The target is [citrate [pro-3s]-lyase] ligase from Enterobacterales, or possibly one domain of it: MDTVFSLINRSDHQQIAEITRFLRANDLNIDTTVEVFITVSRNEKLLACGGIAGNIIKCVAISEQVRGEGLALTLATELVNLAYERHHSHLFIYTKTKNESLFKACGFYPIASVPDIVVLMENSDCRLSRYAKQLSQLRQPGQKGSPTP

The starting design is a 94-residue minibinder: SKAANIAFAKATIKYLLRQLREAGAGPNGLEFDDDDEEGNERVRRAYENLMRKLKRYEEDEDEDDEEAEQELNRAQDRFISLVARKLKRLPERQ

The predicted pose of the binder on its target:
Amino acid sequence: MDTVFSLINRSDHQQIAEITRFLRANDLNIDTTVEVFITVSRNEKLLACGGIAGNIIKCVAISEQVRGEGLALTLATELVNLAYERHHSHLFIYTKTKNESLFKACGFYPIASVPDIVVLMENSDCRLSRYAKQLSQLRQPGQKGSPTP
Amino acid sequence: SKAANIAFAKATIKYLLRQLREAGAGPNGLEFDDDDEEGNERVRRAYENLMRKLKRYEEDEDEDDEEAEQELNRAQDRFISLVARKLKRLPERQ
């Protein structure tokens, strides 16, 4: 079994074309904001991929034949690690809802969705709702908190 | 699908504006009471641009306009990033 993980820069036009076809076969359009992809191939056939656009993971497609294997979780982990290595600590994921449990296993939490179609997730350690609540508690005005005009 | 993309953008905007309102940015989510005027303006501009791109995308009769979809996606990504940056910078836990 010859499984290969590869890092594909958006400038690699031949690999990007192959990724585009794979994404379309999985009902996804490639997103030109993606800077780099990780691909999973076996016997020169593309089985899964995912991309990173800044702090946002997107364009995740996983063929059904590998979903029951550890390869999908490995891909998700490698995408998250790569985003951290690129100096992003607050991460977001756009993905199909069938991938939600995979990224929950990586420490992500859903925050917006179109049911049964797509979900937006964020990493649990850096949740916007937590930051907003902390700010709200620190900024609660007393009776004298009103600013002058 | 296009309809799903529109619904998803709206759900994302609703969530982000809710977080901004909860953090004290006023009833519209964009009225920050701090001294970071440039950061506040960037968030407001990113919101306005996202709403403009969404409206154009909604009104676009071409179901397969990939350029319009990319413009919407870029505006969404920008707004997400600026909101996240704003909330993490205000005020620091020390």

The binder meets the target through its first and third helices. The site includes a largely hydrophobic strand surface (I56, F92, Y94, V114, V118, L120), a helix bearing L128, Y131, A132 and L135, and polar residues such as R24, N29, D31 and K58. All structures and binding effects here are model predictions, not experimental findings.

The binder's Y15, in helix 1, rests against target I111 and L128. What does Y15→I do? It is expected to hurt. Isoleucine only grazes I111 and misses L128, while binder P91 loses target L135. The shorter side chain probably lacks the reach of tyrosine.

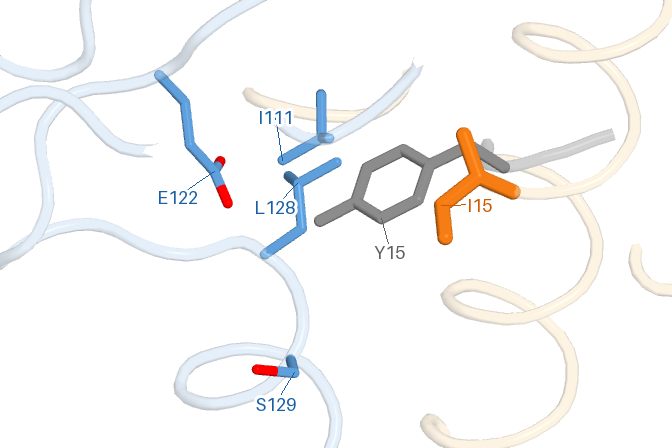
Y15→I, with the old side chain in gray, the new one in orange, and target I111, E122, L128 and S129 in blue. These views use one predicted model apiece and draw its polar contacts as dashes; the description keeps to bonds found in a majority of the models.

In helix 3, binder E69 hydrogen-bonds to target N29. How does E69→D fare? This mutation is expected to hurt binding. Aspartate keeps the charge but loses the hydrogen bond, most likely because it is one carbon shorter.

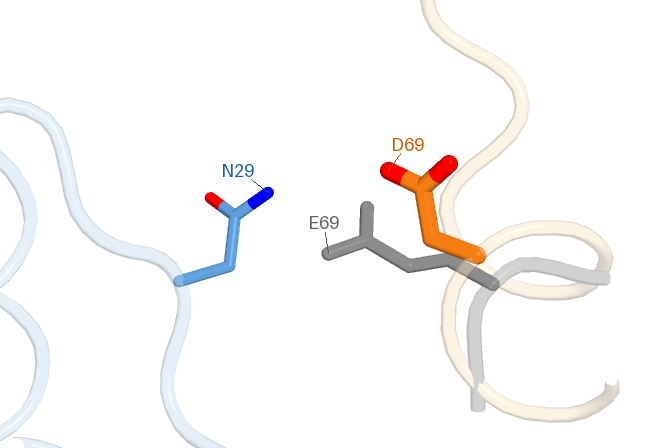
E69→D beside target N29.

What about N73→K, where the binder's asparagine just brushes target D31? The change is expected to hurt. Lysine skims target D31 and Y94 without forming a salt bridge, and binder Y15 loses target L128. Simply placing an opposite charge nearby appears to be insufficient.

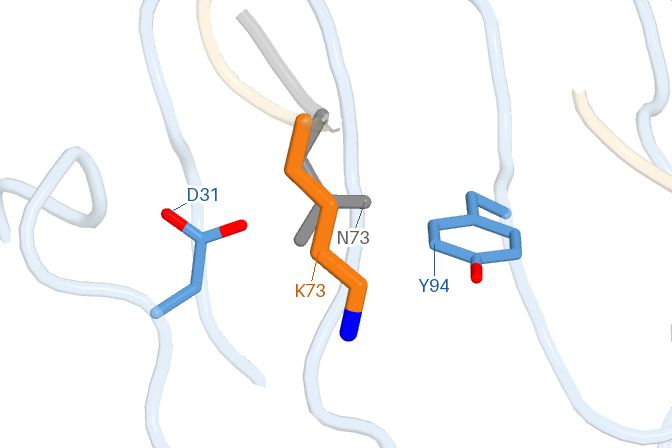
N73→K with target D31 and Y94.

Binder I80 lies against the rings of target F92 and Y94. What follows from I80→F? It is expected to hurt badly. No reliable binding pose emerges, so there are no contacts to explain the result, though the ring may be too bulky for this spot.

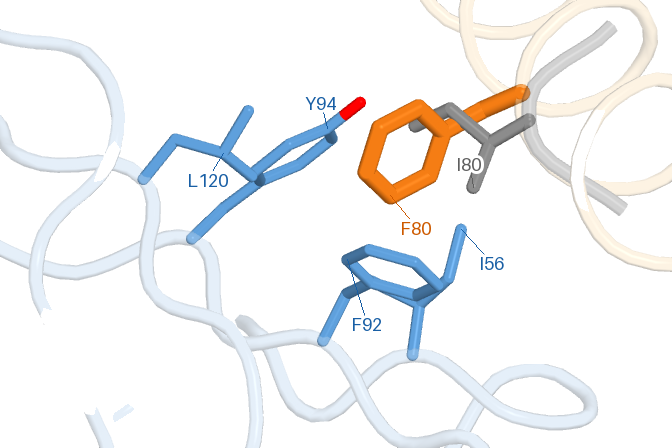
I80→F among target I56, F92, Y94 and L120.

And what if that isoleucine, on target F92 and Y94, undergoes I80→L? This is expected to help, and it becomes the best design so far. Leucine touches the same rings, while binder E69 adds packing against target N29 and binder Y15 loses target L128. These contacts do not clearly explain the gain, but leucine suits a helix better than isoleucine without adding phenylalanine's bulk.

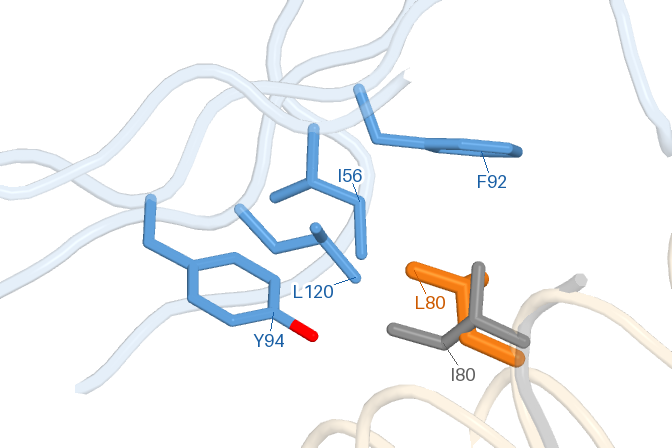
I80→L among target I56, F92, Y94 and L120.

With L80 carried forward, what does A23→V do, where the binder's alanine meets target A132 and L135? Valine is expected to hurt. It keeps both partners, and binder Y15 even regains target L128, so the contacts offer no explanation. Its branched side chain may sit less comfortably in helix 1.

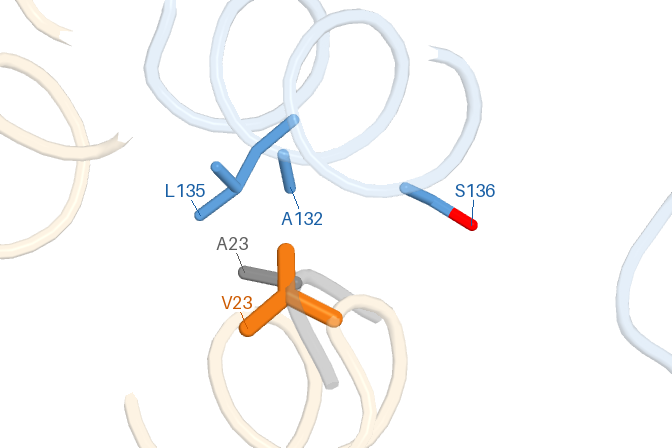
A23→V facing target A132, L135 and S136.

Binder D77 forms a salt bridge with target K58, hydrogen-bonds to target Y94 and touches both that ring and target I56. It also lies near the like charge of target D31. How does D77→N balance out? It is expected to hurt greatly. Asparagine keeps I56 and hydrogen-bonds to target T33, but loses K58 and Y94. Those interactions seem to be worth much more than relief from charge repulsion.

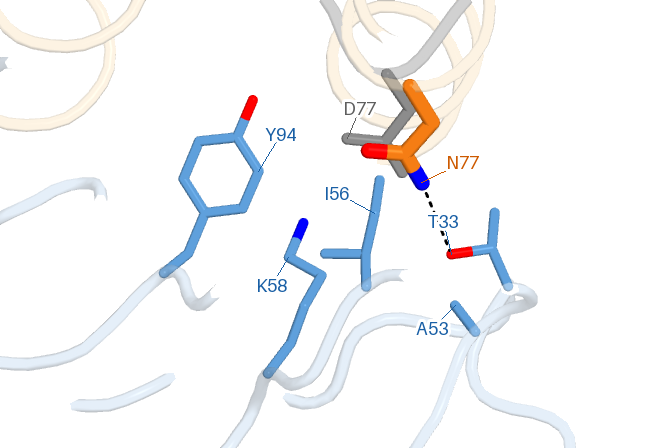
D77→N with target T33, I56, K58 and Y94.

Late in helix 3, binder L87 leans on target L128. What comes of L87→W? It is expected to hurt severely. Tryptophan touches target H90, L128 and Y131, but the binder's A7, A23 and E66 lose their respective contacts with target V114, L135 and R24. Although other contacts form, the large ring probably disturbs the fit across the interface.

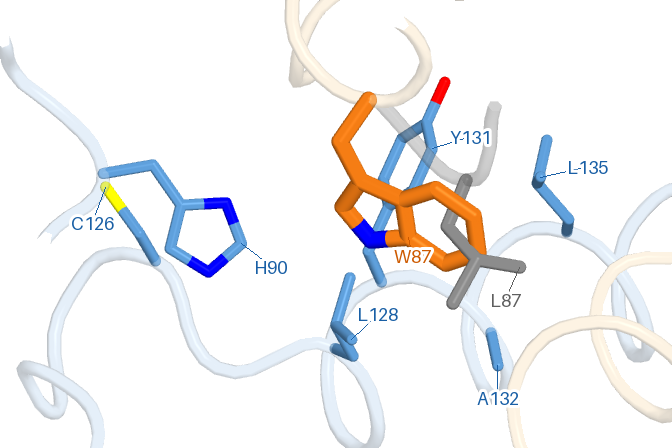
L87→W near target H90, L128, Y131 and L135.

Binder F8, in helix 1, covers target Y94, V118, V119 and L120. What is the effect of F8→P? Proline is expected to hurt. It touches only target V114 and V118, and target Y94 trades its hydrogen bond with binder D77 for one with binder Q76. Reduced hydrophobic coverage and proline's tendency to distort helices are plausible causes.

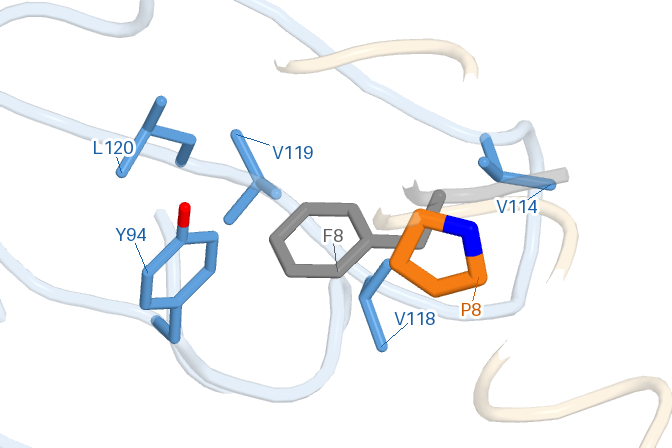
F8→P over target Y94, V114, V118, V119 and L120.

Near the binder's C-terminus, R93 has no lasting contact with the target. Does R93→A matter? It is expected to make little difference. Alanine finds no stable partner either, suggesting that this position contributes little, and the mutation is not kept.

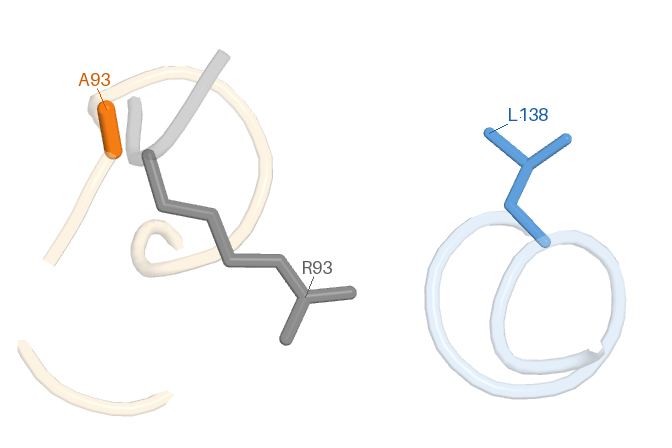
R93→A shown with target L138.

Back at binder L87 and its contact with target L128, what does L87→R bring? This design is expected to hurt binding a great deal. Arginine still touches L128, hydrogen-bonds to target H90 and forms a salt bridge with target E122. However, the binder shifts, its A7 leaving target V114 and its A23 leaving target A132 and L135. As with tryptophan, a larger residue seems to gain local contacts at the expense of helix 1.

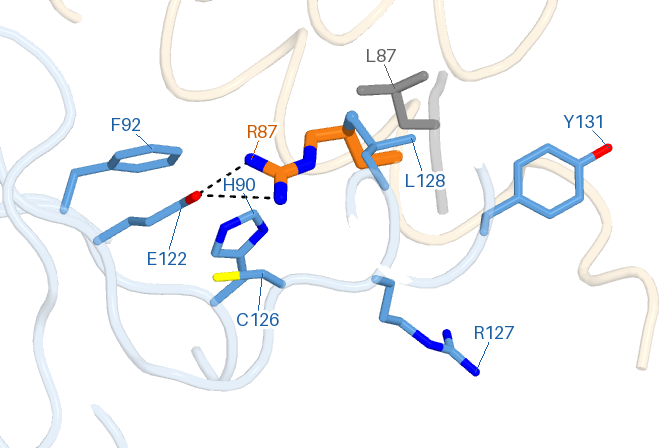
L87→R near target H90, E122, L128 and Y131.

How does F8→L fare, replacing the binder ring that lies across target Y94, V118, V119 and L120? It is expected to help, and it joins L80 in the best design so far. On the target, leucine keeps Y94 and V118 and exchanges V119 and L120 for A112, S113 and V114. Binder Q76 now presses against Y94, while binder D77 and L80 stop doing so. Leucine may fit these strands better than a flat ring while supporting the helix as proline cannot.

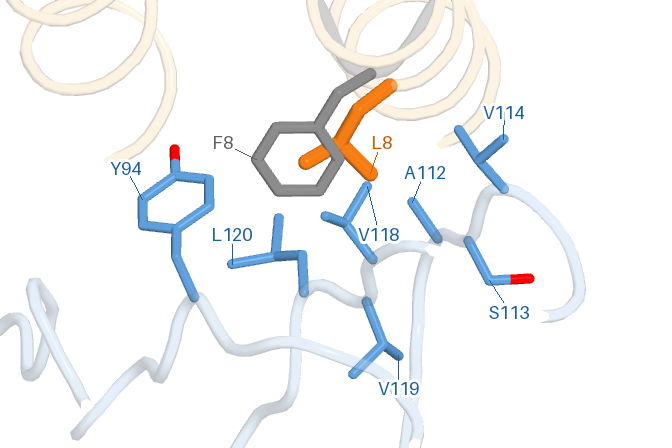
F8→L over target Y94, A112, S113, V114 and V118.

Binder E66 makes a salt bridge with target R24 and touches target N29. What happens with E66→L? Binding is expected to stay about the same, and E66 remains. Leucine keeps N29 but gives up the salt bridge, which apparently contributes little.

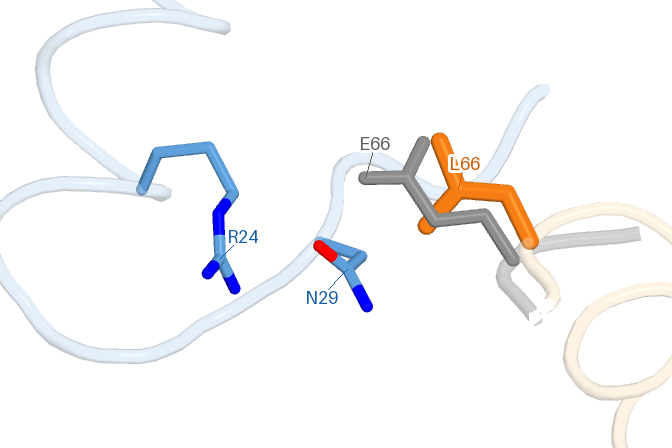
E66→L beside target R24 and N29.

Binder Q76 both hydrogen-bonds to target Y94 and rests on it. What does Q76→P do? It is expected to hurt sharply. Proline makes only glancing contact with Y94 and, having no backbone amide hydrogen, probably disrupts helix 3 next to binder D77.

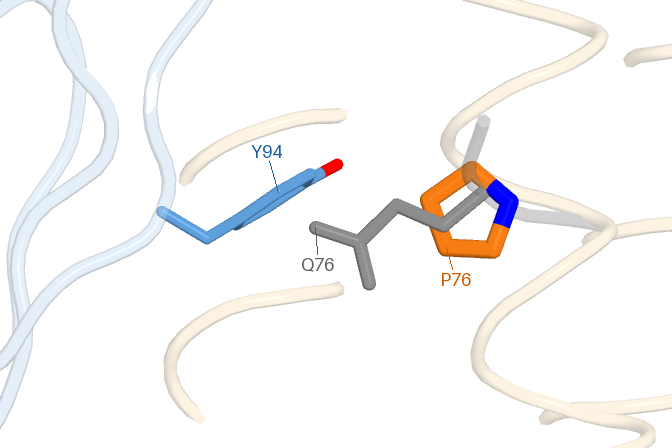
Q76→P next to target Y94.

What of K88→R, where the binder's lysine lies along target Y131? No real change in binding is expected, so K88 stays. Arginine keeps Y131 and adds packing and a hydrogen bond with target H90. That bond may merely replace one with water.

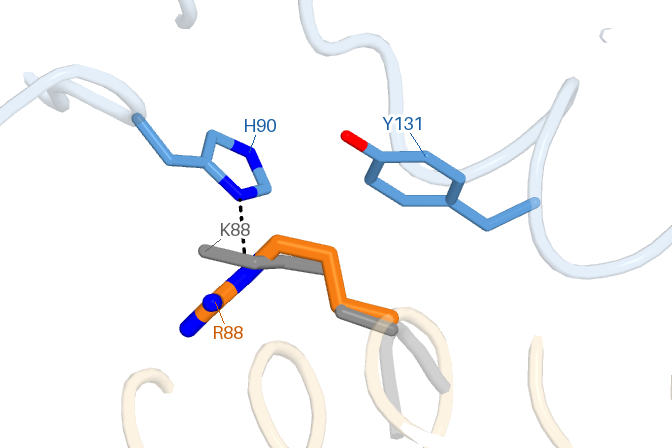
K88→R with target H90 and Y131.

In helix 1, binder E22 touches target A132. How does the charge reversal E22→K play out? It is expected to be roughly neutral and is not adopted. Lysine makes the same contact, which suggests that charge matters little here.

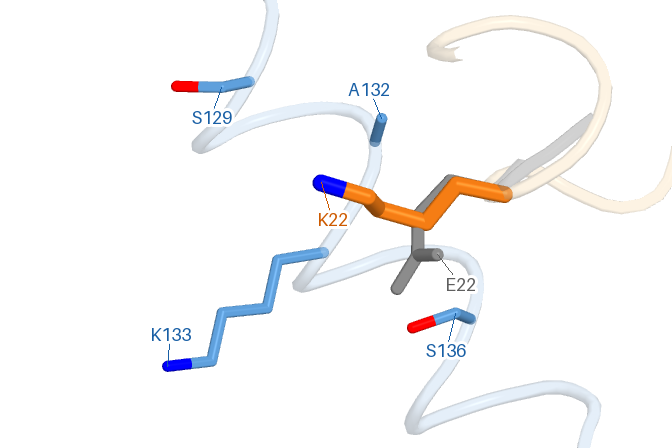
E22→K facing target S129, A132, K133 and S136.

With binder E66 still paired to target R24 and touching target N29, what does E66→D change? Predicted binding hardly moves, and glutamate is retained. Aspartate holds the salt bridge but loses N29, while binder D33 gains a salt bridge with target R139. Together with the leucine result, this points to a tolerant position.

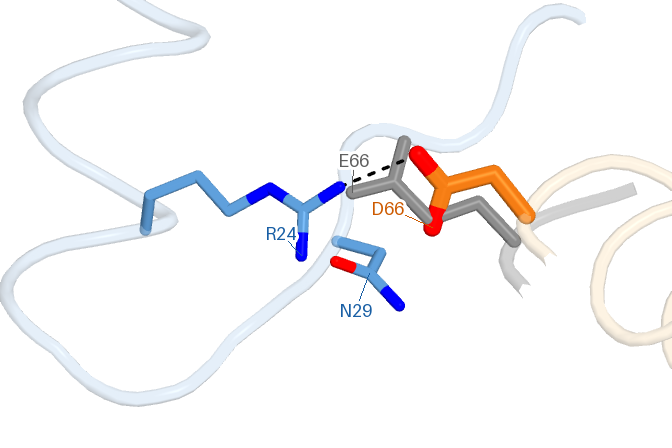
E66→D beside target R24 and N29.

What happens when E22→L makes the binder residue against target A132 hydrophobic? It is expected neither to help nor to hurt, and E22 stays. Leucine reaches target K133 and S136 as well as A132, but these polar neighbours probably offer little hydrophobic burial.

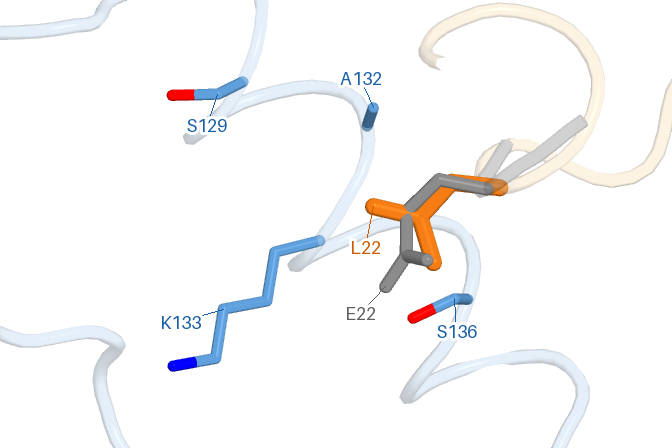
E22→L facing target S129, A132, K133 and S136.

The best design overall carries F8→L/I80→L and is predicted to bind far better than the start, with a confidently modelled interface: SKAANIALAKATIKYLLRQLREAGAGPNGLEFDDDDEEGNERVRRAYENLMRKLKRYEEDEDEDDEEAEQELNRAQDRFLSLVARKLKRLPERQ

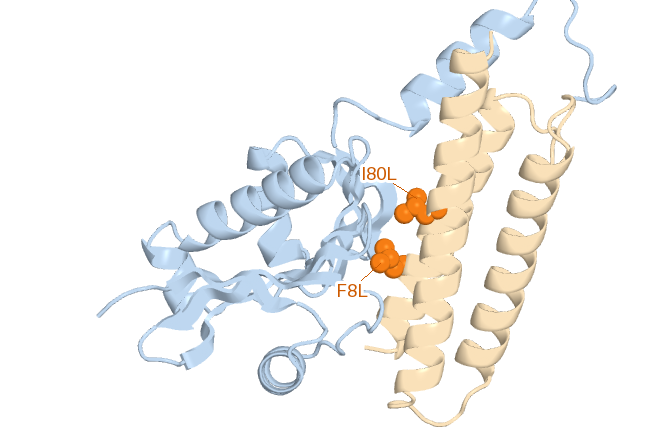
The final complex, with the target in pale blue, the binder in pale orange, and the side chains changed by F8→L/I80→L as orange spheres.

The predictions favor medium-sized, helix-friendly hydrophobic side chains at the heart of this interface. Leucine is the best residue tried at binder position 8, against target Y94, A112 to V114 and V118, and at position 80, against target F92 and L120. The same holds at position 87, against target L128 and A132. In binder helix 1, they also prefer tyrosine's reach at 15 and a small alanine at 23.

Among polar contacts, the predictions favor aspartate at binder position 77 for target K58 and Y94, glutamine at 76 for target Y94, and glutamate at 69 to reach target N29. Binder positions 22, 66, 88 and 93 tolerate the substitutions tried. The predictions argue against extra bulk at 80 or 87, proline at 8 or 76, and lysine at 73, and they suggest that a new contact is worth little if it unsettles the rest of the interface.